Mutating a nanobody against a bacterial 4Fe-4S dicluster protein

The surface this nanobody covered was a patch of short helices, loops and a strand on a bacterial 4Fe-4S dicluster domain-containing protein. One side of the patch was made of small, uncharged residues around a proline, and the other carried arginines and acidic side chains. All structures and binding effects here were computed rather than measured, so they may be mistaken.

Target sequence: MSDHYLFQNEKSCIGCQSCEVQCKTNKSLPQGPKPCQVITIGPRFIGNLPRASYIFISCHHCDIPWCVTACPTGAMRKRPEDGIVFIREEDCVGCKTCITACPWGAPQWNPESGKVVKCDYCMDRIDQGLKPACVTICTTQCLNFVPADQIPQVKRELYARFVAESETN

Starting nanobody: QVQLVETGGGLVQPGGSLKLSCAASGSTSDIDVMGWYRQAPGKQRELVATMNYYGGPYSEDSVKGRFTISRDNAKNTVYLQMNSLKPEDTAVYYCNAKMRTYTGERYWGQGTQVTVSS

The two are predicted to dock like this:
Amino acid sequence: MSDHYLFQNEKSCIGCQSCEVQCKTNKSLPQGPKPCQVITIGPRFIGNLPRASYIFISCHHCDIPWCVTACPTGAMRKRPEDGIVFIREEDCVGCKTCITACPWGAPQWNPESGKVVKCDYCMDRIDQGLKPACVTICTTQCLNFVPADQIPQVKRELYARFVAESETN
Amino acid sequence: QVQLVETGGGLVQPGGSLKLSCAASGSTSDIDVMGWYRQAPGKQRELVATMNYYGGPYSEDSVKGRFTISRDNAKNTVYLQMNSLKPEDTAVYYCNAKMRTYTGERYWGQGTQVTVSS
């Protein structure tokens, strides 16, 4: 068993928000709910240059998800084979308890359906051997979808490259 | 497999009370949500109240304040305390169990009749 997780190489993100748009399009969502979001922090100055940070936030697909525990109808579930946490819309009664239970704001309210929507790593795509839509659309390839045990090595390689490139100036 | 047996239905006057019980037997270790649905003559079956394994409750607005769901996990039994009963509460009340598994298999009882009339 190998759980995959989505993480951002922040240094490569340019804030284009294509991931947000593609996610909403794939789920046919109205204005408002964003299962993933790029939040801009800044600008702040580092020397004479203004800098902004672009932080990608989505569901963490927790090992022990509070949203699943909180759901009174069992609409929120965790897949045993890959740990994806998702919501079965037909069982959702719109009580919003999962929204308050999540510390990271992952469940979103969809006013058109009267139900909750949340990142599910695009599990329909995952089941076909594809990557999540947000990963696929990212032109700078800053979003990584890899097994948890590979994340440390991927992060070390990204940091090493950043250090090496910074030293050329 | 899970079998569900409802008890506690009957005839009661408006403003009266009844307590429904539903006991689960069989492969009960994976039951997550237990609850009550009802179906009045000529109407669709509707959710009344649910409770997950951890005691998280939900009740439809039409019964909030009047009906209270409770659960005894040691006995695999869910209860519905119905107070201030109205004629519109007349229905067959069905117990439901939903499994903790990914697919969330559902099991239903045979139903128990609740009739509220003078």

Residues are numbered sequentially along each chain, with no antibody numbering scheme. In the starting model, the binder's CDR2 lay over target T69, C71 and P72, V33 of CDR1 rested on target T73, and CDR3 reached the charged side around target R77, R79 and D91. Every mutation was in the binder and was compared with the baseline, meaning the best design up to that point.

Round 1. The verdict on K98L was improved predicted binding. This CDR3 lysine had hydrogen bonded to the backbone of target T73 and G74 and formed a salt bridge with target D91, but it had also sat close to the positive charge of target R77. Leucine gave all of that up and simply packed against G74. A lysine at an interface has to shed water, and here it also had a like charge next door, so its polar contacts may not have covered their cost. K98L went into the baseline.

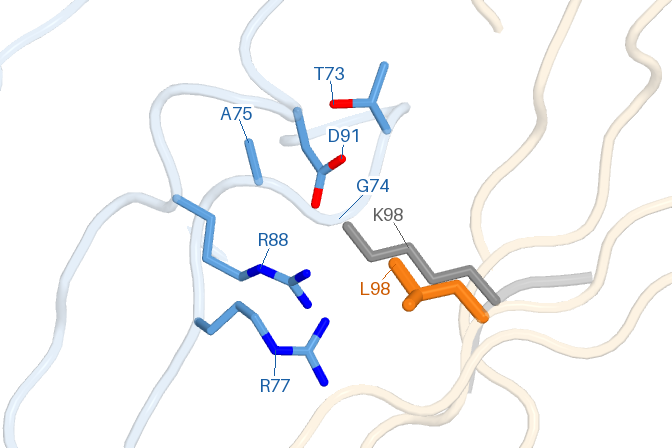
K98L beside target T73, G74, R77 and D91, with the old side chain in gray, the new one in orange and the target's residues in blue. Dashes in these pictures mark polar contacts in a single prediction; only those that persist from model to model count as bonds in the text.

Round 2. With Y102D, the binder's modelled hold on the target was about the same. The tyrosine, in CDR3, had lain against target R79, P80 and F86. Aspartate kept only the contact with P80 and came near the like charge of target E81. That looked like a poor trade, and the contacts did not explain why it cost nothing, though it suggested that the ring had been contributing little. The baseline kept Y102.

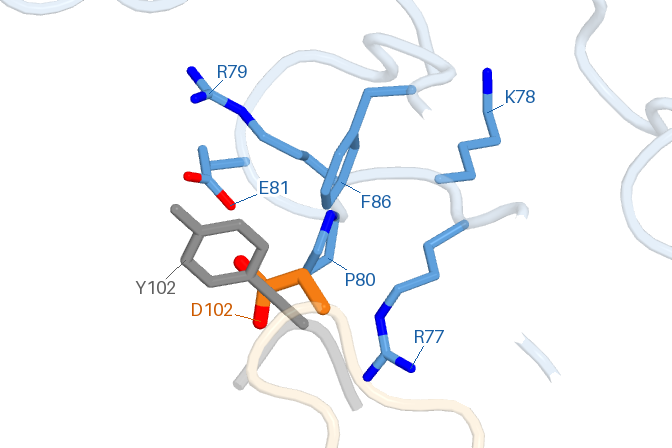
Y102D with target R79, P80, E81 and F86.

Round 3. D32H was expected to weaken binding severely. The CDR1 aspartate had only grazed target G74 and R77, yet with histidine the complex could no longer be placed with confidence. Such light contact did not account for so large an effect. The aspartate might have been supporting the shape of its loop, or offering a useful negative charge near R77, but both were guesses. D32 stayed.

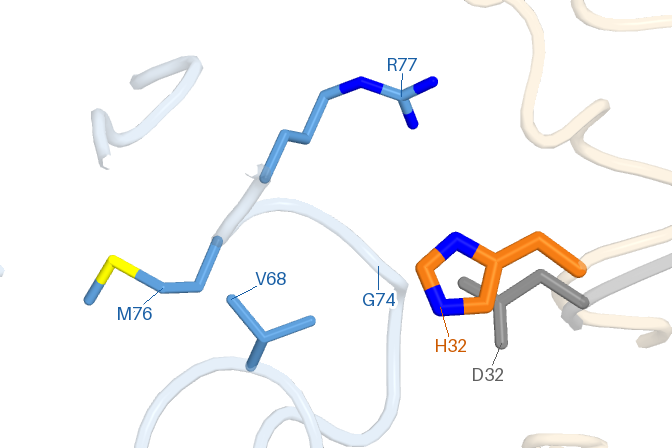
D32H near target G74 and R77.

Round 4. Binding was computed for V33T, and the mutation hurt it. The CDR1 valine had packed against target T73. Threonine, which has nearly the same shape with a hydroxyl in place of a methyl, kept that packing and added a hydrogen bond to the backbone of target G74. A plausible reading was that the spot preferred a nonpolar group, and that the new bond did not repay the cost of taking the hydroxyl out of water. Valine was retained.

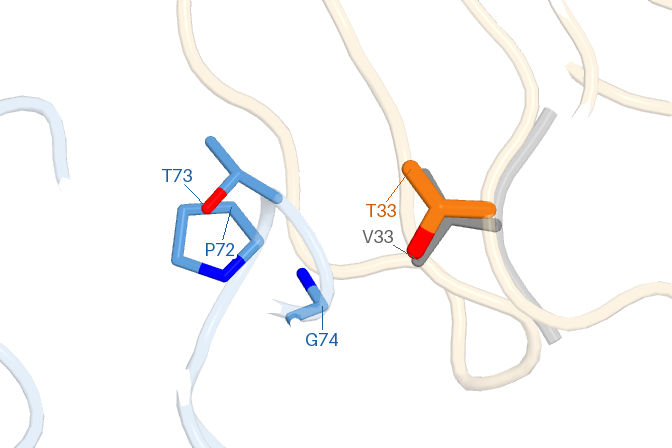
V33T with target P72, T73 and G74.

Round 5. The CDR3 pair M99D/Y102K left predicted affinity essentially as it was. Binder M99 had made a hydrogen bond through its backbone to target R77, whereas aspartate there had no lasting contact with the target. Lysine at 102 only brushed target P80, losing the tyrosine's packing on R79 and F86. The two effects could not be separated, but this was another design that managed without the ring at 102. Neither mutation was carried forward.

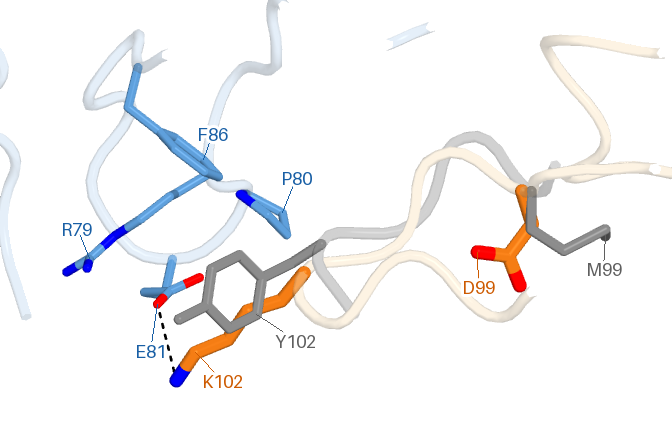
M99D/Y102K with target R79, P80, E81 and F86.

Round 6. Against the baseline, Y54D came out worse in the prediction. The CDR2 tyrosine had packed on target T69, in a helix on the uncharged side of the patch, and the shorter aspartate hardly reached it. The mutation both removed packing and introduced a negative charge with no evident partner, and this round alone could not say which mattered. Y54 remained.

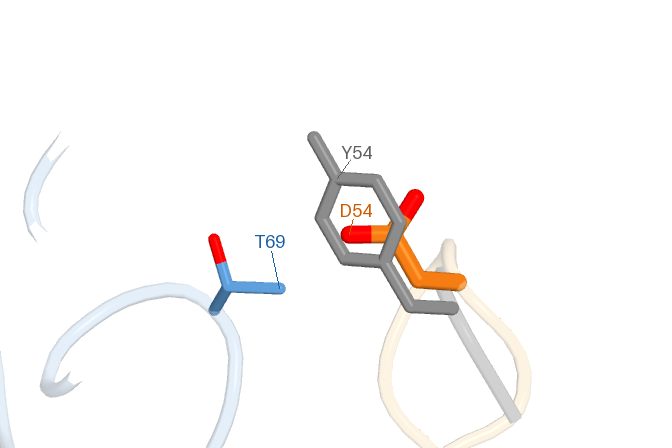
Y54D next to target T69.

Round 7. The computed verdict on D32E was sharply reduced binding. Glutamate kept the charge of the CDR1 aspartate and added just one methylene, but the light contact with target G74 and R77 gave way to a model with no reliable binding position. Negative charge alone was evidently not enough. Taken with D32H, this hinted that the length or geometry of aspartate mattered, perhaps within the binder's own loop, although the contacts could not show it. The baseline was unchanged.

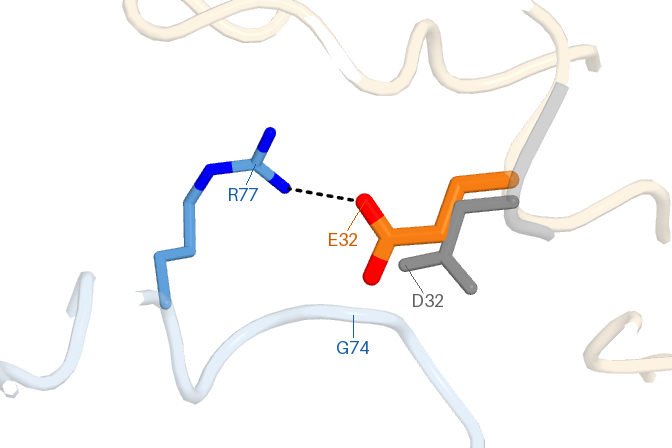
D32E near target G74 and R77.

Round 8. With Y58R, the predicted hold on the target loosened drastically. This CDR2 tyrosine had covered target P72, T73 and V93, and with arginine no trustworthy arrangement of the complex emerged. Aromatic rings sit well against proline and valine. Arginine would have brought a strongly hydrated charge to that largely nonpolar surface, which was a likely source of the trouble. The tyrosine was kept.

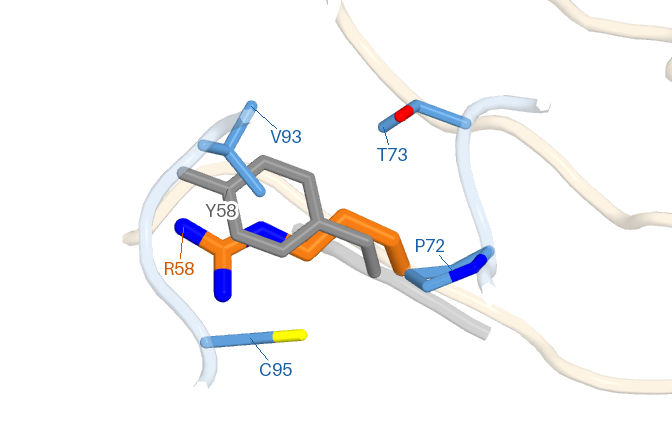
Y58R with target P72, T73, V93 and C95.

Round 9. G56Y was expected to improve binding. Having no side chain, the CDR2 glycine had made only glancing contact with target P72. Tyrosine spread across target T69, A70, P72 and T97. The gain probably came from covering surface that had been left unused, since small residues like these leave room for a flat ring to settle against their methyl and methylene groups. G56Y joined K98L in the baseline.

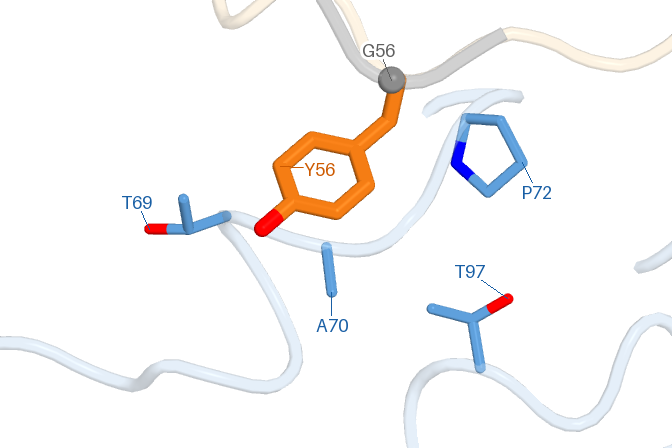
G56Y with target T69, A70, P72 and T97.

Round 10. P57S/G104A was modelled next, and the pair helped binding. In CDR2, serine at 57 skimmed target P72 just as proline had. In CDR3, glycine at 104 had scarcely met target R77 and R88, while alanine packed against both. Binder N52 meanwhile lost its packing on P72. The added methyl was the more visible change, but replacing a proline or a glycine also alters how a loop can bend, so neither mutation could be given the credit alone. Both were carried forward.

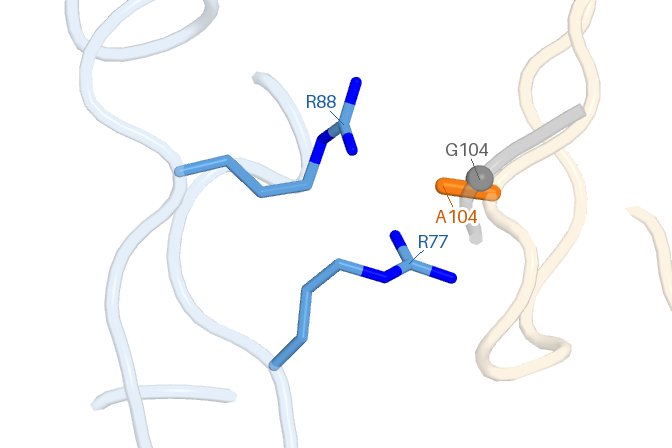
G104A with target R77 and R88.

Round 11. D32S/T50S weakened predicted affinity. Serine at 32 lost the faint contact that aspartate had made with target G74. At 50, in CDR2, serine preserved the threonine's hydrogen bond to the backbone of target P72. Position 32 had already proved sensitive, but the loss of the threonine's methyl could also have contributed, and the small contact changes did not settle it. Both mutations were dropped.

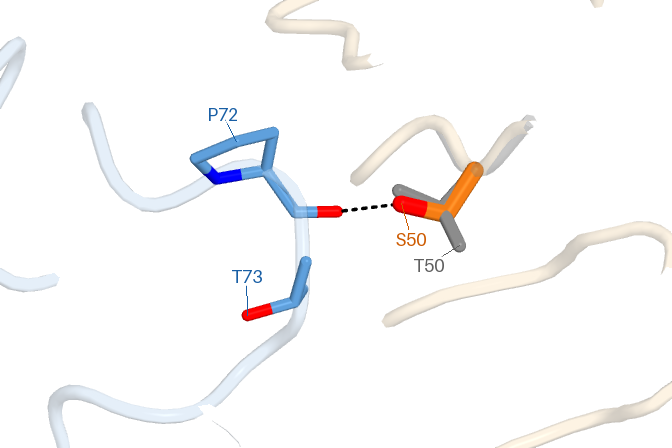
T50S beside target P72 and T73.

Round 12. Compared with the baseline, T50R was computed to bind far worse. Threonine's hydrogen bond to the backbone of target P72 disappeared, and the arginine packed on target T73 instead. Binder N52 regained its packing on P72, which did not rescue the design. A long, charged side chain probably fitted badly where a short hydroxyl-bearing one had reached the backbone directly. T50 stayed.

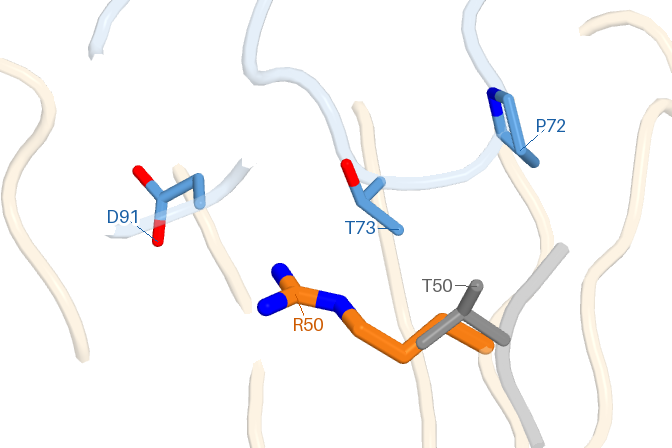
T50R with target P72, T73 and D91.

Round 13. The verdict on Y102R was stronger predicted binding. In place of the tyrosine's packing on target R79, P80 and F86, arginine lay along P80 and E81 and formed a salt bridge with E81. That apparently outweighed its closeness to the positive R79 and the loss of binder A104's packing on target R77. Lysine in round 5, accompanied by M99D, had formed no such bridge and brought no gain, so the reach and shape of arginine seemed to matter along with its charge. Y102R entered the baseline.

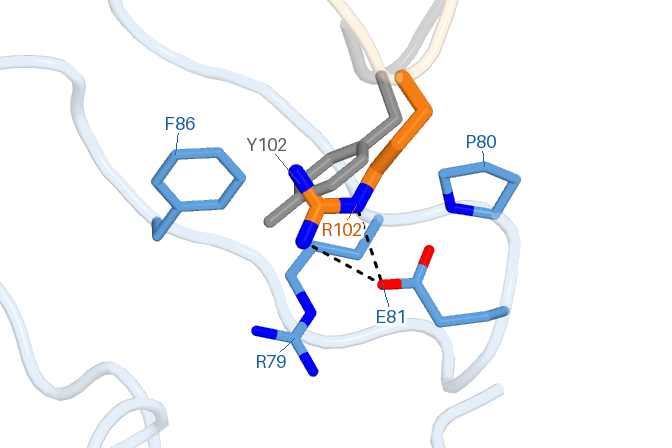
Y102R with target R79, P80, E81 and F86.

Round 14. With Y58L, the modelled grip on the target loosened. Leucine still packed on target P72 but no longer reached V93, and the neighbouring binder Y56 lost its contact with target T97. A new salt bridge between binder R102 and target D127 did not make up the difference. Read alongside Y58R, this suggested that a nonpolar side chain was easier to accommodate than a charged one, but that spanning P72 and V93 took something as broad as the ring. Y58 was retained.

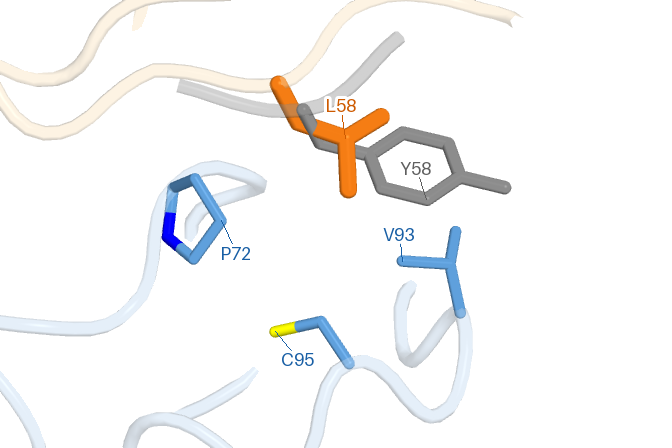
Y58L with target P72, V93 and C95.

Round 15. R106E was expected to weaken binding greatly. This CDR3 arginine had formed a salt bridge with target D91, and glutamate made no stable contact with the target at all. The backbone hydrogen bond from binder R100 to target R77 also went. Reversing the charge presumably turned attraction to D91 into repulsion and unsettled the loop. Since K98L had already removed the lysine that paired with D91, the design may have leaned all the more on R106, which was kept.

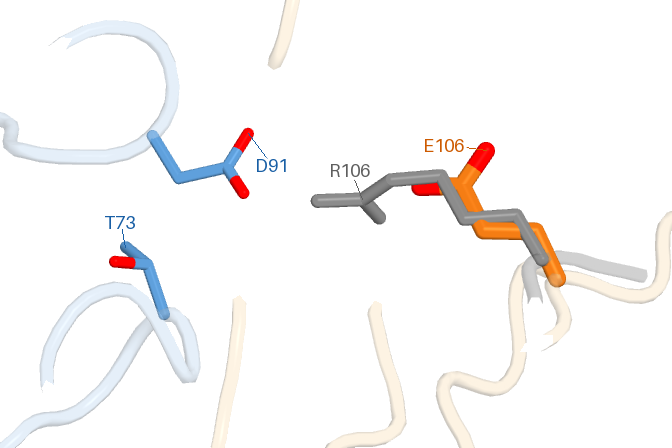
R106E with target T73 and D91.

Round 16. Binding was predicted for Y54S, which neither helped nor hurt it appreciably. Like aspartate in round 6, serine lost the packing on target T69 and only brushed it. Lost packing alone therefore seemed an incomplete explanation for Y54D, whose charge may have been the problem. The baseline had also gained Y56 on T69 since then, which could have made Y54 more dispensable. With nothing gained, the tyrosine stayed.

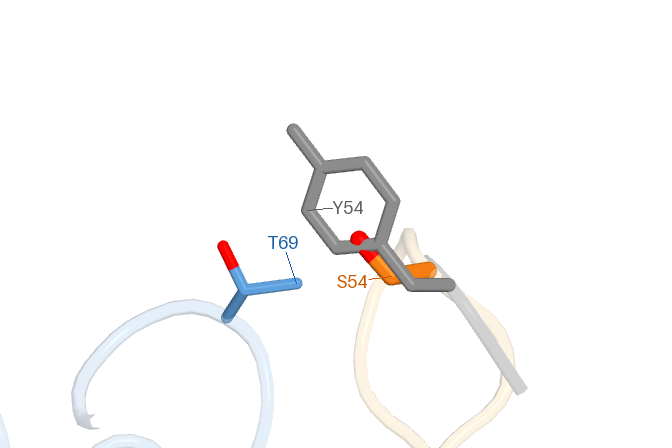
Y54S next to target T69.

Round 17. T50N/R102Y cut predicted affinity heavily. Asparagine at 50 lost the hydrogen bond to the backbone of target P72 and made only slight contact with P72 and T73. Tyrosine at 102 packed on target R79 and P80, giving up the salt bridge with E81. Undoing round 13 probably cost something, and T50R had also fared badly on losing the P72 bond, but the share due to each mutation was unknown. Neither was adopted.

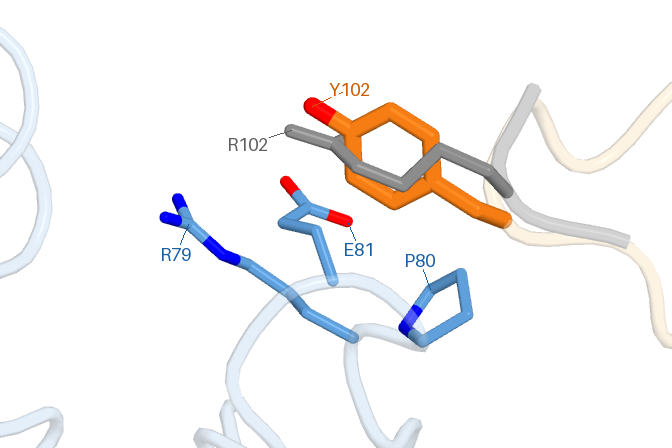
R102Y with target R79, P80 and E81.

Round 18. Relative to the baseline, V33L/Y54T was far worse in the prediction. Binder V33 had packed on target T73 and Y54 on target T69, and with both replaced the model found no dependable way to seat the nanobody. Because position 54 had tolerated serine, crowding by the larger leucine at 33 was the more natural suspect, though neither mutation was tested alone. Both were discarded.

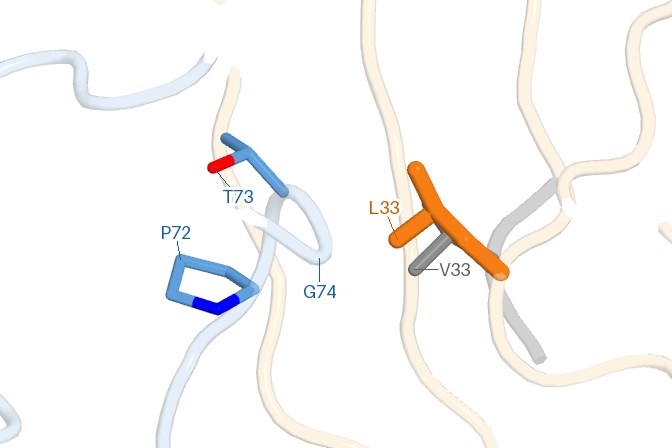
V33L with target P72, T73 and G74.

The best design overall was the one from round 13, carrying G56Y/P57S/K98L/Y102R/G104A. It was predicted to bind far better than the starting nanobody, and its interface was modelled with confidence.

Final nanobody: QVQLVETGGGLVQPGGSLKLSCAASGSTSDIDVMGWYRQAPGKQRELVATMNYYGYSYSEDSVKGRFTISRDNAKNTVYLQMNSLKPEDTAVYYCNALMRTRTAERYWGQGTQVTVSS

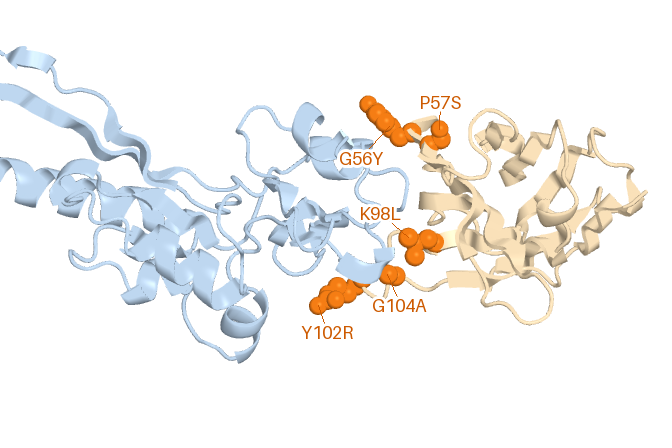
The whole final complex, with the target in pale blue, the binder in pale orange and the side chains that differ from the start as orange spheres.

On the uncharged side of this target, the predictions favored broad aromatic cover, with binder Y56 over target T69, A70, P72 and T97, and binder Y58 across target P72 and V93. They favored compact residues alongside: valine at 33 against target T73, and threonine at 50 bonded to the backbone of target P72. Binder N52 bonded to the backbone of target T69 and C71 but was never varied. Position 54 accepted serine once Y56 was present.

On the charged side, the predictions favored arginines at binder 102 and 106, paired with target E81 and D91, and leucine over lysine at 98, against target G74 and near R77. The binder's backbone at 99 to 101 hydrogen bonded to R77, and S57 and A104 were supported only as a pair. The predictions argued against arginine at 50 or 58, a smaller side chain at 58, an acid at 54 or 106, threonine and possibly anything bulkier at 33, and replacing D32, however little it touched the target.